The target here is a NUDIX domain-containing protein from Actinomycetes, and the binder is a minibinder of 85 residues. NUDIX enzymes typically hydrolyze nucleoside diphosphates linked to other groups. Every structure and every effect on binding described here comes from a model's computation, not from a laboratory measurement.

Target sequence: MAAEVWVVDPGFGHVVLVRHHTRGWVPPGGTVEAGEVPRVAAKRELAEEAGVVAELLPVPAAVSVRSFRADYAPTLSLSYGAIVPLDTPLGGETGQPARWHDLDEVWDSMFPQDRDRIRAYVRWLAEQAV
Starting design: MVIIYYDKKNGVYLVYDPETKEVYEMDEEELIEYLEKYGEEVIKKHKKEIKKAAKKGKKKVYYEINFEITLDPERFRELIREKRR

Computed backbone of the complex, before any changes:
Amino acid sequence: MAAEVWVVDPGFGHVVLVRHHTRGWVPPGGTVEAGEVPRVAAKRELAEEAGVVAELLPVPAAVSVRSFRADYAPTLSLSYGAIVPLDTPLGGETGQPARWHDLDEVWDSMFPQDRDRIRAYVRWLAEQAV
Amino acid sequence: MVIIYYDKKNGVYLVYDPETKEVYEMDEEELIEYLEKYGEEVIKKHKKEIKKAAKKGKKKVYYEINFEITLDPERFRELIREKRR
């Protein structure tokens, strides 16, 4: 099981991604450890991979099931949302930089549907910020 | 297709199961267990397709199911209503 965070700016134009050496640009995230709550794992991974400490929105933005492992086993992933200022400095892990990505641009990712899913969620968030 | 709505007022998920065509109330833990089981069954059902994709070596993700969690009750009702027409 995995957990990740879709971190967006208050202007709803950008998302934080990290450059994974084999997966391309992906949201900060990782494995939910034994006994760890998925929300806690998502916050931990966000801090480790992007250097961001933030409150997550109360409900996951999305869920996915993917087969990409050698044994073909399904991986359930929960995607939480968070809103932080665009000028928030990002820290990355060595060899895995963190960057603000423009939602109007295409990025290289192992997960081809992520951009459209994130964009739809962000559009919905923007509509809630009346 | 599985359709998920989060009922903010009551703090629960409502989940439409396409096989039973019923709506089930779940907490987050029950939703996770449900979707894990659903994913296992779908992967098993498509095992040949997944193995073929893996052997080609052109895709790193062999199979993917994405679930939206809507907070809009009208969208939830509309998605379910479409199954009746």

How does the starting design sit? The binder's strand 4 lines up beside a target strand, with backbone hydrogen bonds from binder Tyr62 and Tyr63 to target Ser67, from Ile65 to Val65 and from Phe67 to Val63. Beside it, the binder's long first helix lays Ile32, Leu35, Glu36, Glu40 and Ile43 over target Met1, Val63, Pro74, Leu76 and Leu78, and its far end meets Tyr72. Binder Glu64 forms a salt bridge with target Arg66, and Asn66 hydrogen-bonds to Gln113 and Arg117. At one edge, binder Tyr6 and Leu71 rest on Val59, and Leu71 also reaches Trp124.

This design is the first template. A mutation joins the template only when binding is predicted to improve.

Thinking about M1G and E36F for the binder. Worth it? Met1 of the binder has no steady contact with the target, while Glu36, on helix 1, lies against target Leu76. Probably, yes. A gain in binding is predicted, and both mutations enter the template. Phe36 now covers Pro74 as well as Leu76, although Ile65 and Ile69 each give up a valine contact. A likely reason is that an aromatic ring suits this greasy patch better than a charged side chain does; Gly1 still touches nothing, but the pair was not separated.

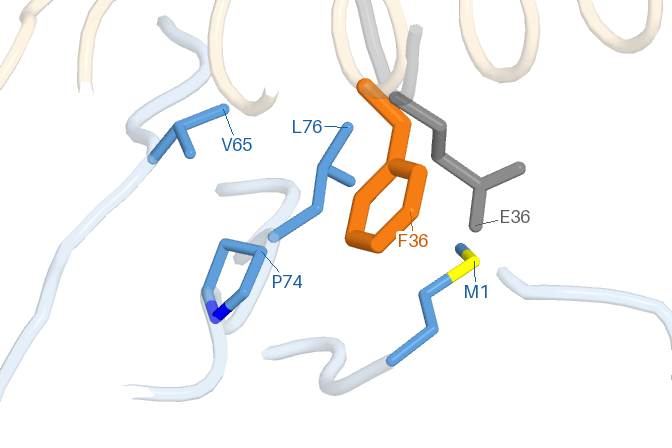
Close-up of E36F, with the old side chain in gray, the new one in orange and target residues Met1, Val65, Pro74 and Leu76 in blue. Here and below, any dashes link polar atoms that lie close in one sampled model; the text counts only contacts that most of the models share.

Can you tell me, please, whether binding to the target gets worse or better with the L71Q variant? Leu71 sits in a binder loop, against target Val59 and Trp124. Better, most likely, so Gln71 joins the template. The new side chain meets the same two target residues, so the contacts don't explain the predicted gain. They show only that a polar side chain is tolerated here.

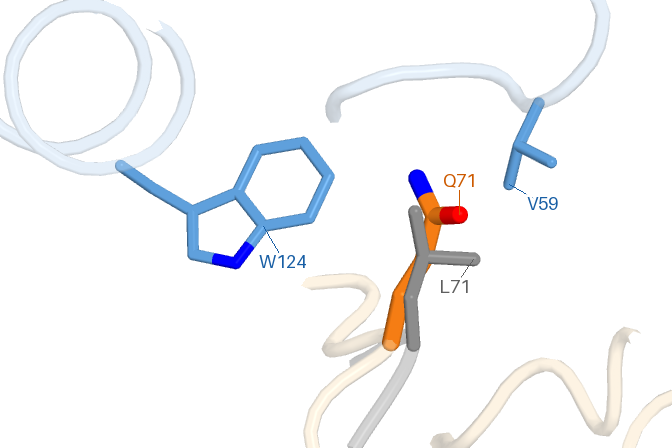
Close-up of L71Q beside target residues Val59 and Trp124.

Say whether I43V raises binding. In the template, Ile43 on helix 1 touches target Ser67 and Pro74. It doesn't; the prediction is that it lowers it, and the template keeps Ile43. Val43 holds on to Pro74 but loses Ser67, and some neighboring contacts go too, including Ile32 on Leu76. Valine is one carbon shorter than isoleucine, which probably leaves this spot less well filled.

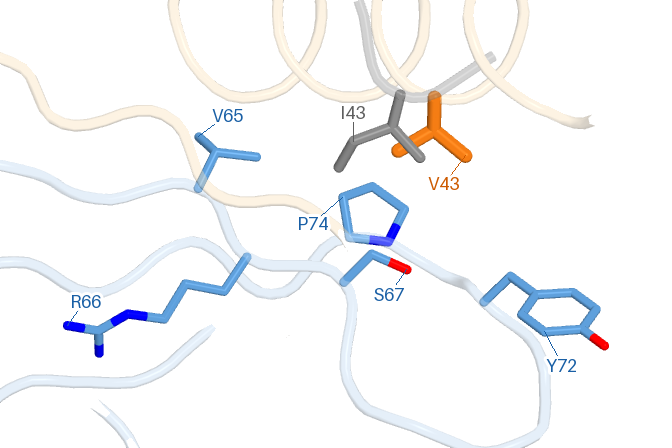
Close-up of I43V near target residues Val65, Arg66, Ser67, Tyr72 and Pro74.

Does L35Q weaken the interaction between the binder and the target? Leu35, also on helix 1, rests on target Val63. Yes, it is predicted to weaken the interaction severely, so Leu35 stays. Gln35 still reaches Val63, and binder Glu28 even gains a hydrogen bond to target Tyr80. The likely cost is polarity: an amide placed against a greasy valine gives up water and gets little back.

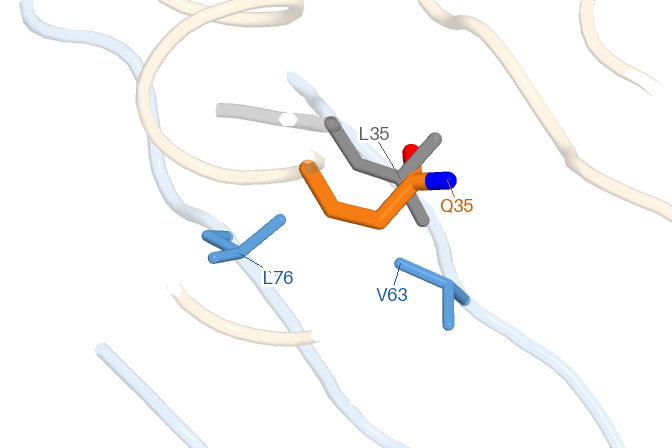
Close-up of L35Q with target residues Val63 and Leu76.

Thinking about F36W together with N66M. Worth it? Phe36 covers target Pro74 and Leu76, while Asn66, on strand 4, hydrogen-bonds to Gln113 and Arg117. Probably not; binding is predicted to fall, and the template is unchanged. Trp36 spreads over Pro74, Thr75 and Leu76, but Met66 has no hydrogen bonds and lies on Ser64 and Arg117. Losing those polar links may be what hurts, though the two mutations can't be told apart here.

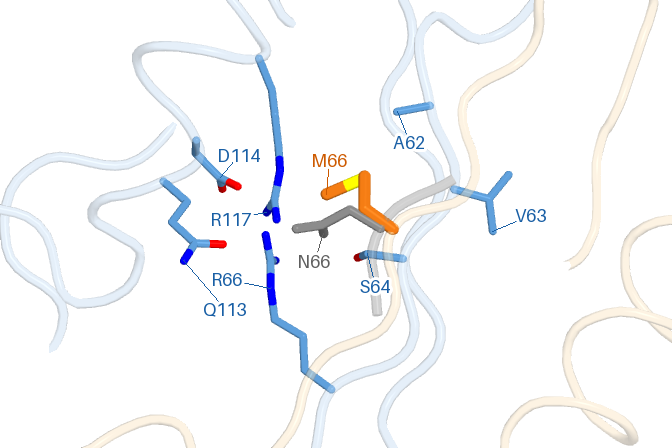
Close-up of N66M near target residues Ala62, Val63, Ser64, Arg66, Gln113, Asp114 and Arg117.

Can you tell me, please, whether I65F makes binding worse or better? Ile65 is in the middle of strand 4, joined to target Val65 by a backbone hydrogen bond. Worse, most likely, and by a wide margin; Ile65 remains. Phe65 keeps that backbone bond, but Ile32 on the helix loses target Leu76. Perhaps the bulky ring is too large for this position and disturbs the helix nearby.

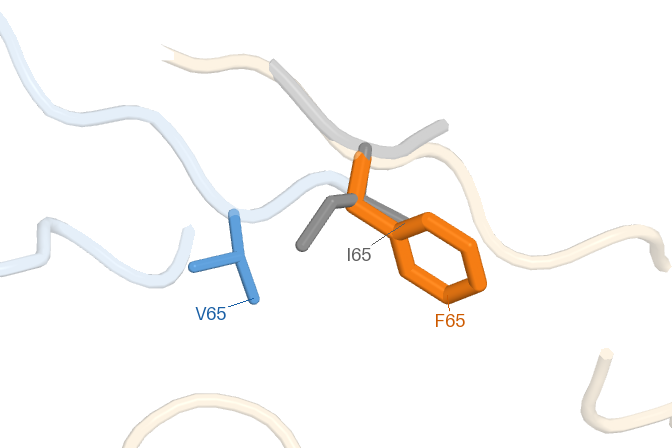
Close-up of I65F beside target residue Val65.

Say whether Y63F and I65L, made together, raise binding. Both template residues sit on strand 4, Tyr63 bonded through its backbone to target Ser67 and Ile65 to Val65. They don't; they are predicted to lower it greatly, and neither is kept. Both backbone hydrogen bonds disappear, leaving Phe63 and Leu65 with only slight contact. Glu28 gains a salt bridge with target Arg39, evidently not enough to compensate. The lost strand pairing fits the result, but why these modest changes should cause it is not clear.

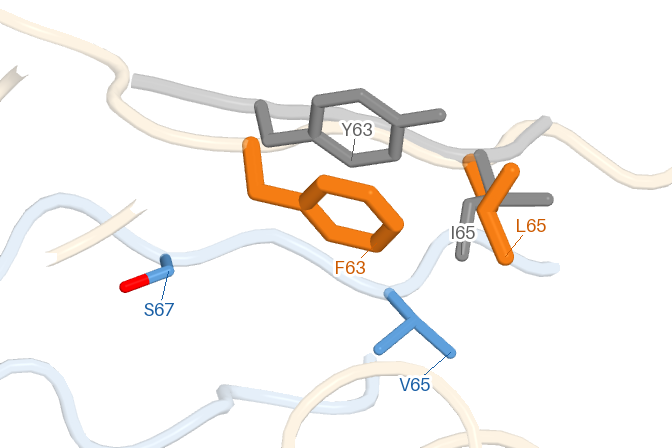
Close-up of Y63F and I65L with target residues Val65 and Ser67.

Does the trio E28D, E64A and E68K weaken the interaction? Glu64 touches target Arg66 and Gln113 and forms a salt bridge with that arginine. Glu28 and Glu68 make only light contact, with Pro60 and Tyr80 and with Ala61. Yes, the model expects a weaker interaction, and the template stands. Ala64 has no charge to offer Arg66, Asp28 loses its light contacts, and Lys68 still brushes Ala61. The missing salt bridge is the most visible loss, though not a proven cause.

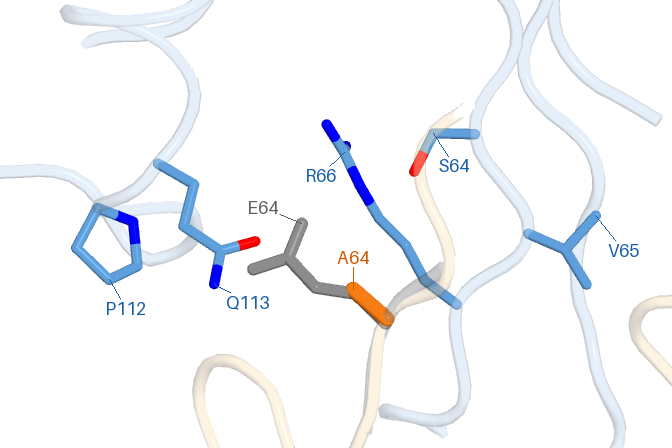
Close-up of E64A near target residues Ser64, Val65, Arg66, Pro112 and Gln113.

Thinking about F36L, E64I and Q71R for the binder. Worth it? These replace the aromatic on Pro74 and Leu76, the salt-bridge partner of Arg66, and the glutamine beside Val59 and Trp124. Probably not; binding is predicted to drop sharply, and none is adopted. The whole binder shifts. Leu36 now meets target Met1 and Leu78, Ile64 meets Arg117, and Arg71 hydrogen-bonds to Gln128. Giving up the charge opposite Arg66 may contribute, but three mutations and a moved binder blur the cause.

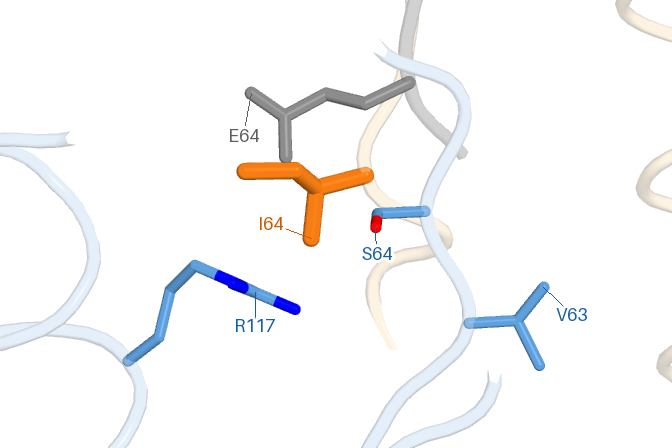
Close-up of E64I with target residues Val63, Ser64 and Arg117, the old binder laid onto the new pose.

Can you tell me, please, whether binding gets worse or better with I43E and R85Q? Ile43 touches target Ser67 and Pro74; Arg85, at the binder's tail, has no steady contact. Worse, most likely, and by a lot, so both are dropped. Glu43 keeps Pro74 but not Ser67, and Gln85 touches nothing, as before. A charged side chain is probably a poor replacement for a greasy one on this patch.

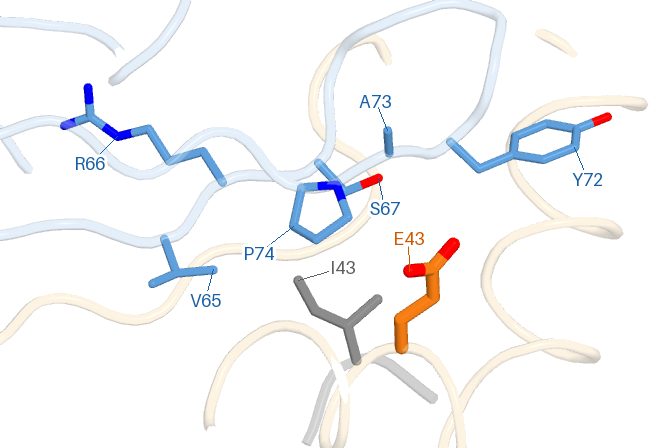
Close-up of I43E near target residues Val65, Arg66, Ser67, Tyr72, Ala73 and Pro74.

Say whether I65L, this time alone, raises binding. Ile65 makes its backbone hydrogen bond to target Val65. It doesn't; binding is predicted to stay flat, and the template keeps isoleucine. Leu65 preserves the backbone bond, as might be expected of a side chain with the same size and greasiness. It also suggests that the earlier collapse with Y63F was not due to I65L by itself.

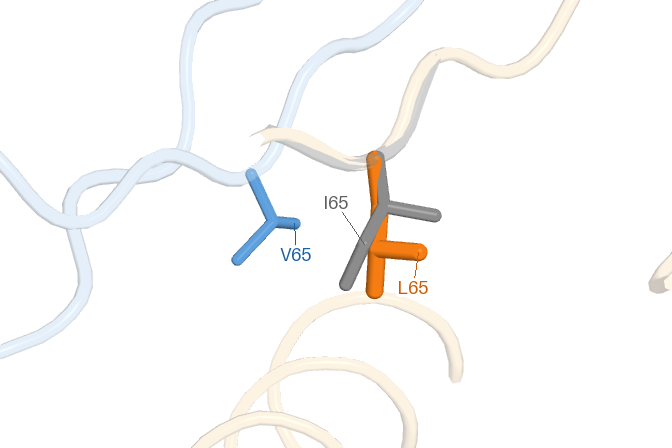
Close-up of I65L beside target residue Val65.

Does the pair Y62V and Y63F weaken the interaction between the binder and the target? Both tyrosines bond through their backbones to target Ser67, and Tyr62 also covers Ser67, Phe68 and Tyr72. Yes, a weaker interaction is predicted, and both tyrosines stay. Val62 loses its backbone bond and turns to Met110 and Phe111, while Phe63 keeps its own. Valine is much smaller than tyrosine and has no ring to cover Phe68 and Tyr72, a plausible reason for the loss.

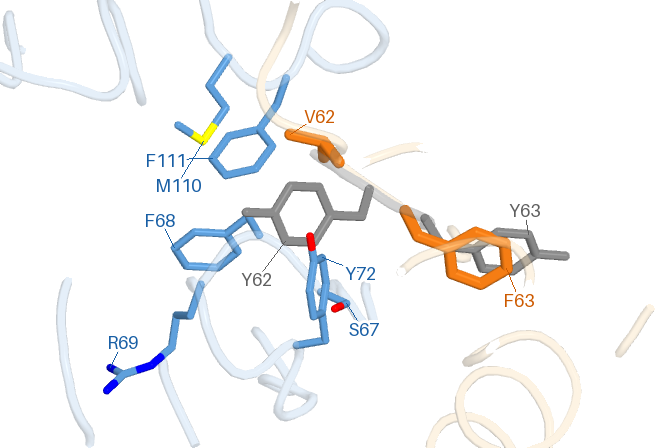
Close-up of Y62V and Y63F with target residues Ser67, Phe68, Arg69, Tyr72, Met110 and Phe111.

Thinking about F67Y and I69V. Worth it? Phe67 lies on target Val63 and Val65 and bonds through its backbone to Val63; Ile69 rests on Pro60 and Ala62, with a backbone bond to Ala61. Probably not; a large fall in binding is predicted, and the template holds. The binder shifts, Tyr67 hydrogen-bonds to the backbone of Pro60 and Ala62, and Val69 moves to Val59 and Trp124. The added hydroxyl may fit badly in a greasy spot, but the pair can't be untangled.

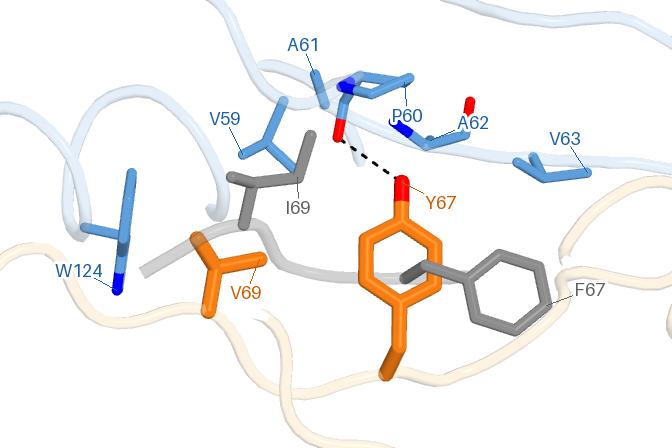
Close-up of F67Y and I69V with target residues Val59, Pro60, Ala61, Ala62, Val63 and Trp124, the old binder laid onto the new pose.

Can you tell me, please, whether Y13I with E64W makes binding worse or better? Tyr13 only brushes target Val59 and Pro60, while Glu64 holds its salt bridge with Arg66. Worse, most likely, and markedly so; neither mutation is kept. The binder moves again: Trp64 lands on target Trp6, Ala62 and Arg117, Ile13 touches nothing steadily, and the helix loses contacts with Met1, Pro74 and Leu76. A bulky, uncharged ring cannot replace the salt bridge, which may be part of the trouble.

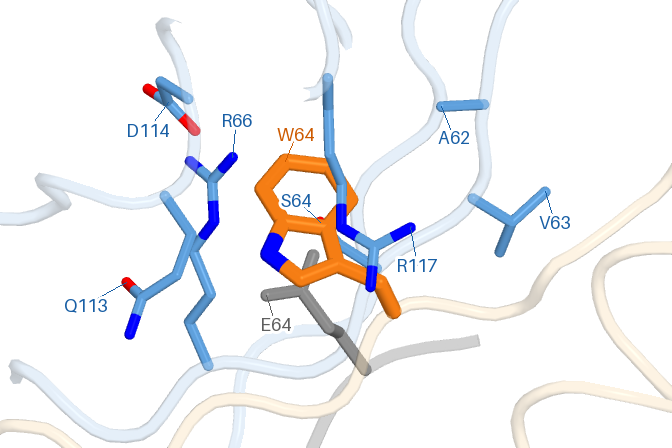
Close-up of E64W near target residues Ala62, Val63, Ser64, Arg66, Gln113, Asp114 and Arg117, the old binder laid onto the new pose.

Say whether I32L, I65L and R84K together raise binding. Ile32, on helix 1, covers target Met1, Leu76 and Leu78; Ile65 has its backbone bond to Val65; Arg84 has no steady contact. They do, by prediction, and all three enter the template. Leu32 keeps its three partners and adds Val63, Leu65 keeps its bond, and Lys84 still touches nothing. Since I65L alone is predicted to be neutral, the extra greasy contact of Leu32 is the likeliest source of the gain, though I32L was never tried alone.

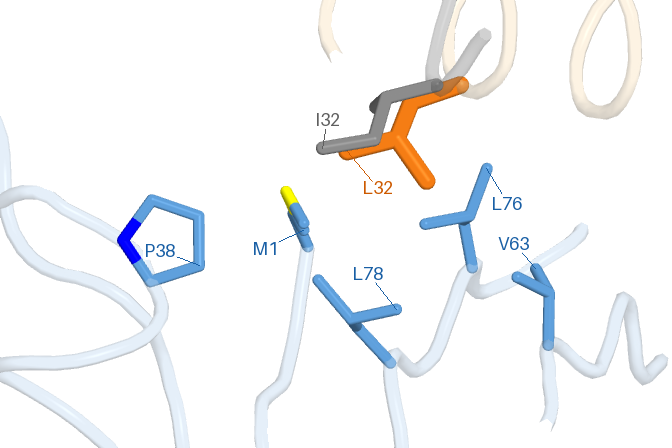
Close-up of I32L with target residues Met1, Pro38, Val63, Leu76 and Leu78.

Does the set E40K, I43E and E68P weaken the interaction? Glu40 lies on target Pro74, Ile43 on Ser67 and Pro74, and Glu68 just brushes Ala61. Yes, the interaction is predicted to weaken, and the template is left alone. Lys40 and Glu43 make only slight contact, Pro68 grazes Ala61 and Ala62, and Val61 loses its backbone bond to target Met110. As before, a charge at position 43 is probably ill-matched to this patch, but the other two mutations may matter as well.

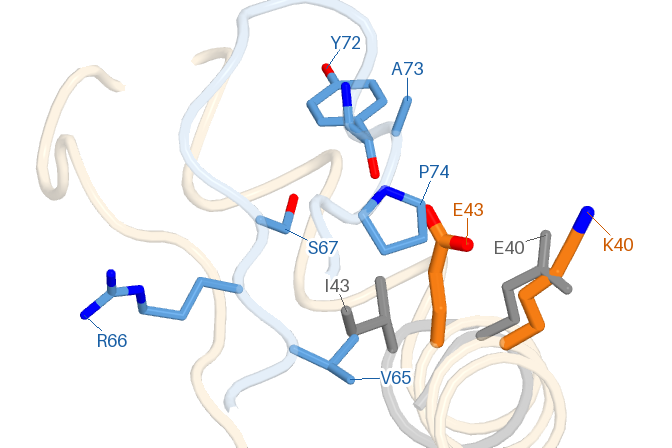
Close-up of E40K and I43E near target residues Val65, Arg66, Ser67, Tyr72, Ala73 and Pro74.

Thinking about K59I for the binder. Worth it? Lys59 sits in the loop before strand 4 and only skims target Met110. Probably not; binding is predicted to fall, so Lys59 stays. Ile59 actually gains contact, with Phe68 and Met110, but next to it Val61 loses Phe68 and its backbone bond to Met110, and Leu32 loses Met1. The new greasy contact seems to come at its neighbors' expense.

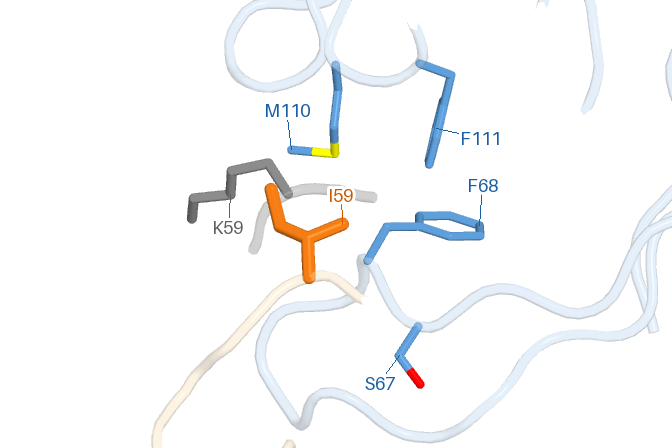
Close-up of K59I with target residues Ser67, Phe68, Met110 and Phe111, the old binder laid onto the new pose.

The best design overall is therefore the template carrying M1G, E36F, L71Q, I32L, I65L and R84K, predicted to bind far better than the starting design.

Final design: GVIIYYDKKNGVYLVYDPETKEVYEMDEEELLEYLFKYGEEVIKKHKKEIKKAAKKGKKKVYYELNFEITQDPERFRELIREKKR

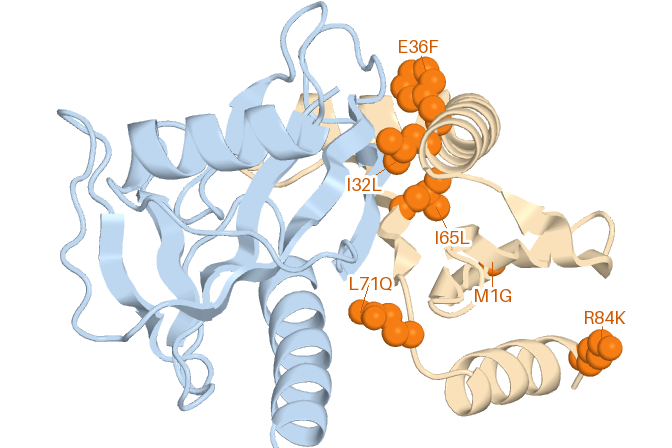
The whole final complex, target in pale blue and binder in pale orange, with the side chains that differ from the start as orange spheres.

So what does this target want from a binder? The predictions favor a greasy helix face over Met1, Val63, Pro74, Leu76 and Leu78: leucine at 32 and 35, phenylalanine at 36 and isoleucine at 43. Position 43 does worse with the shorter valine, and both designs with glutamate there fall too. Position 35 does not accept glutamine.

Along strand 4, they favor keeping the backbone pairing, with tyrosines at 62 and 63 and isoleucine or leucine, not phenylalanine, at 65. Glutamate at 64 faces Arg66, and every design that replaces it is predicted to do worse, though always alongside other mutations. Asn66, Phe67 and Ile69 also look worth keeping, with the same doubt.

At the edges, glutamine works at 71, and lysine is better left at 59. What to avoid, on these predictions, is polarity or charge on the greasy helix face, bulk at 65, and the loss of the charge opposite Arg66. A new contact is no guarantee of a gain: several designs make one and are still predicted to bind less well.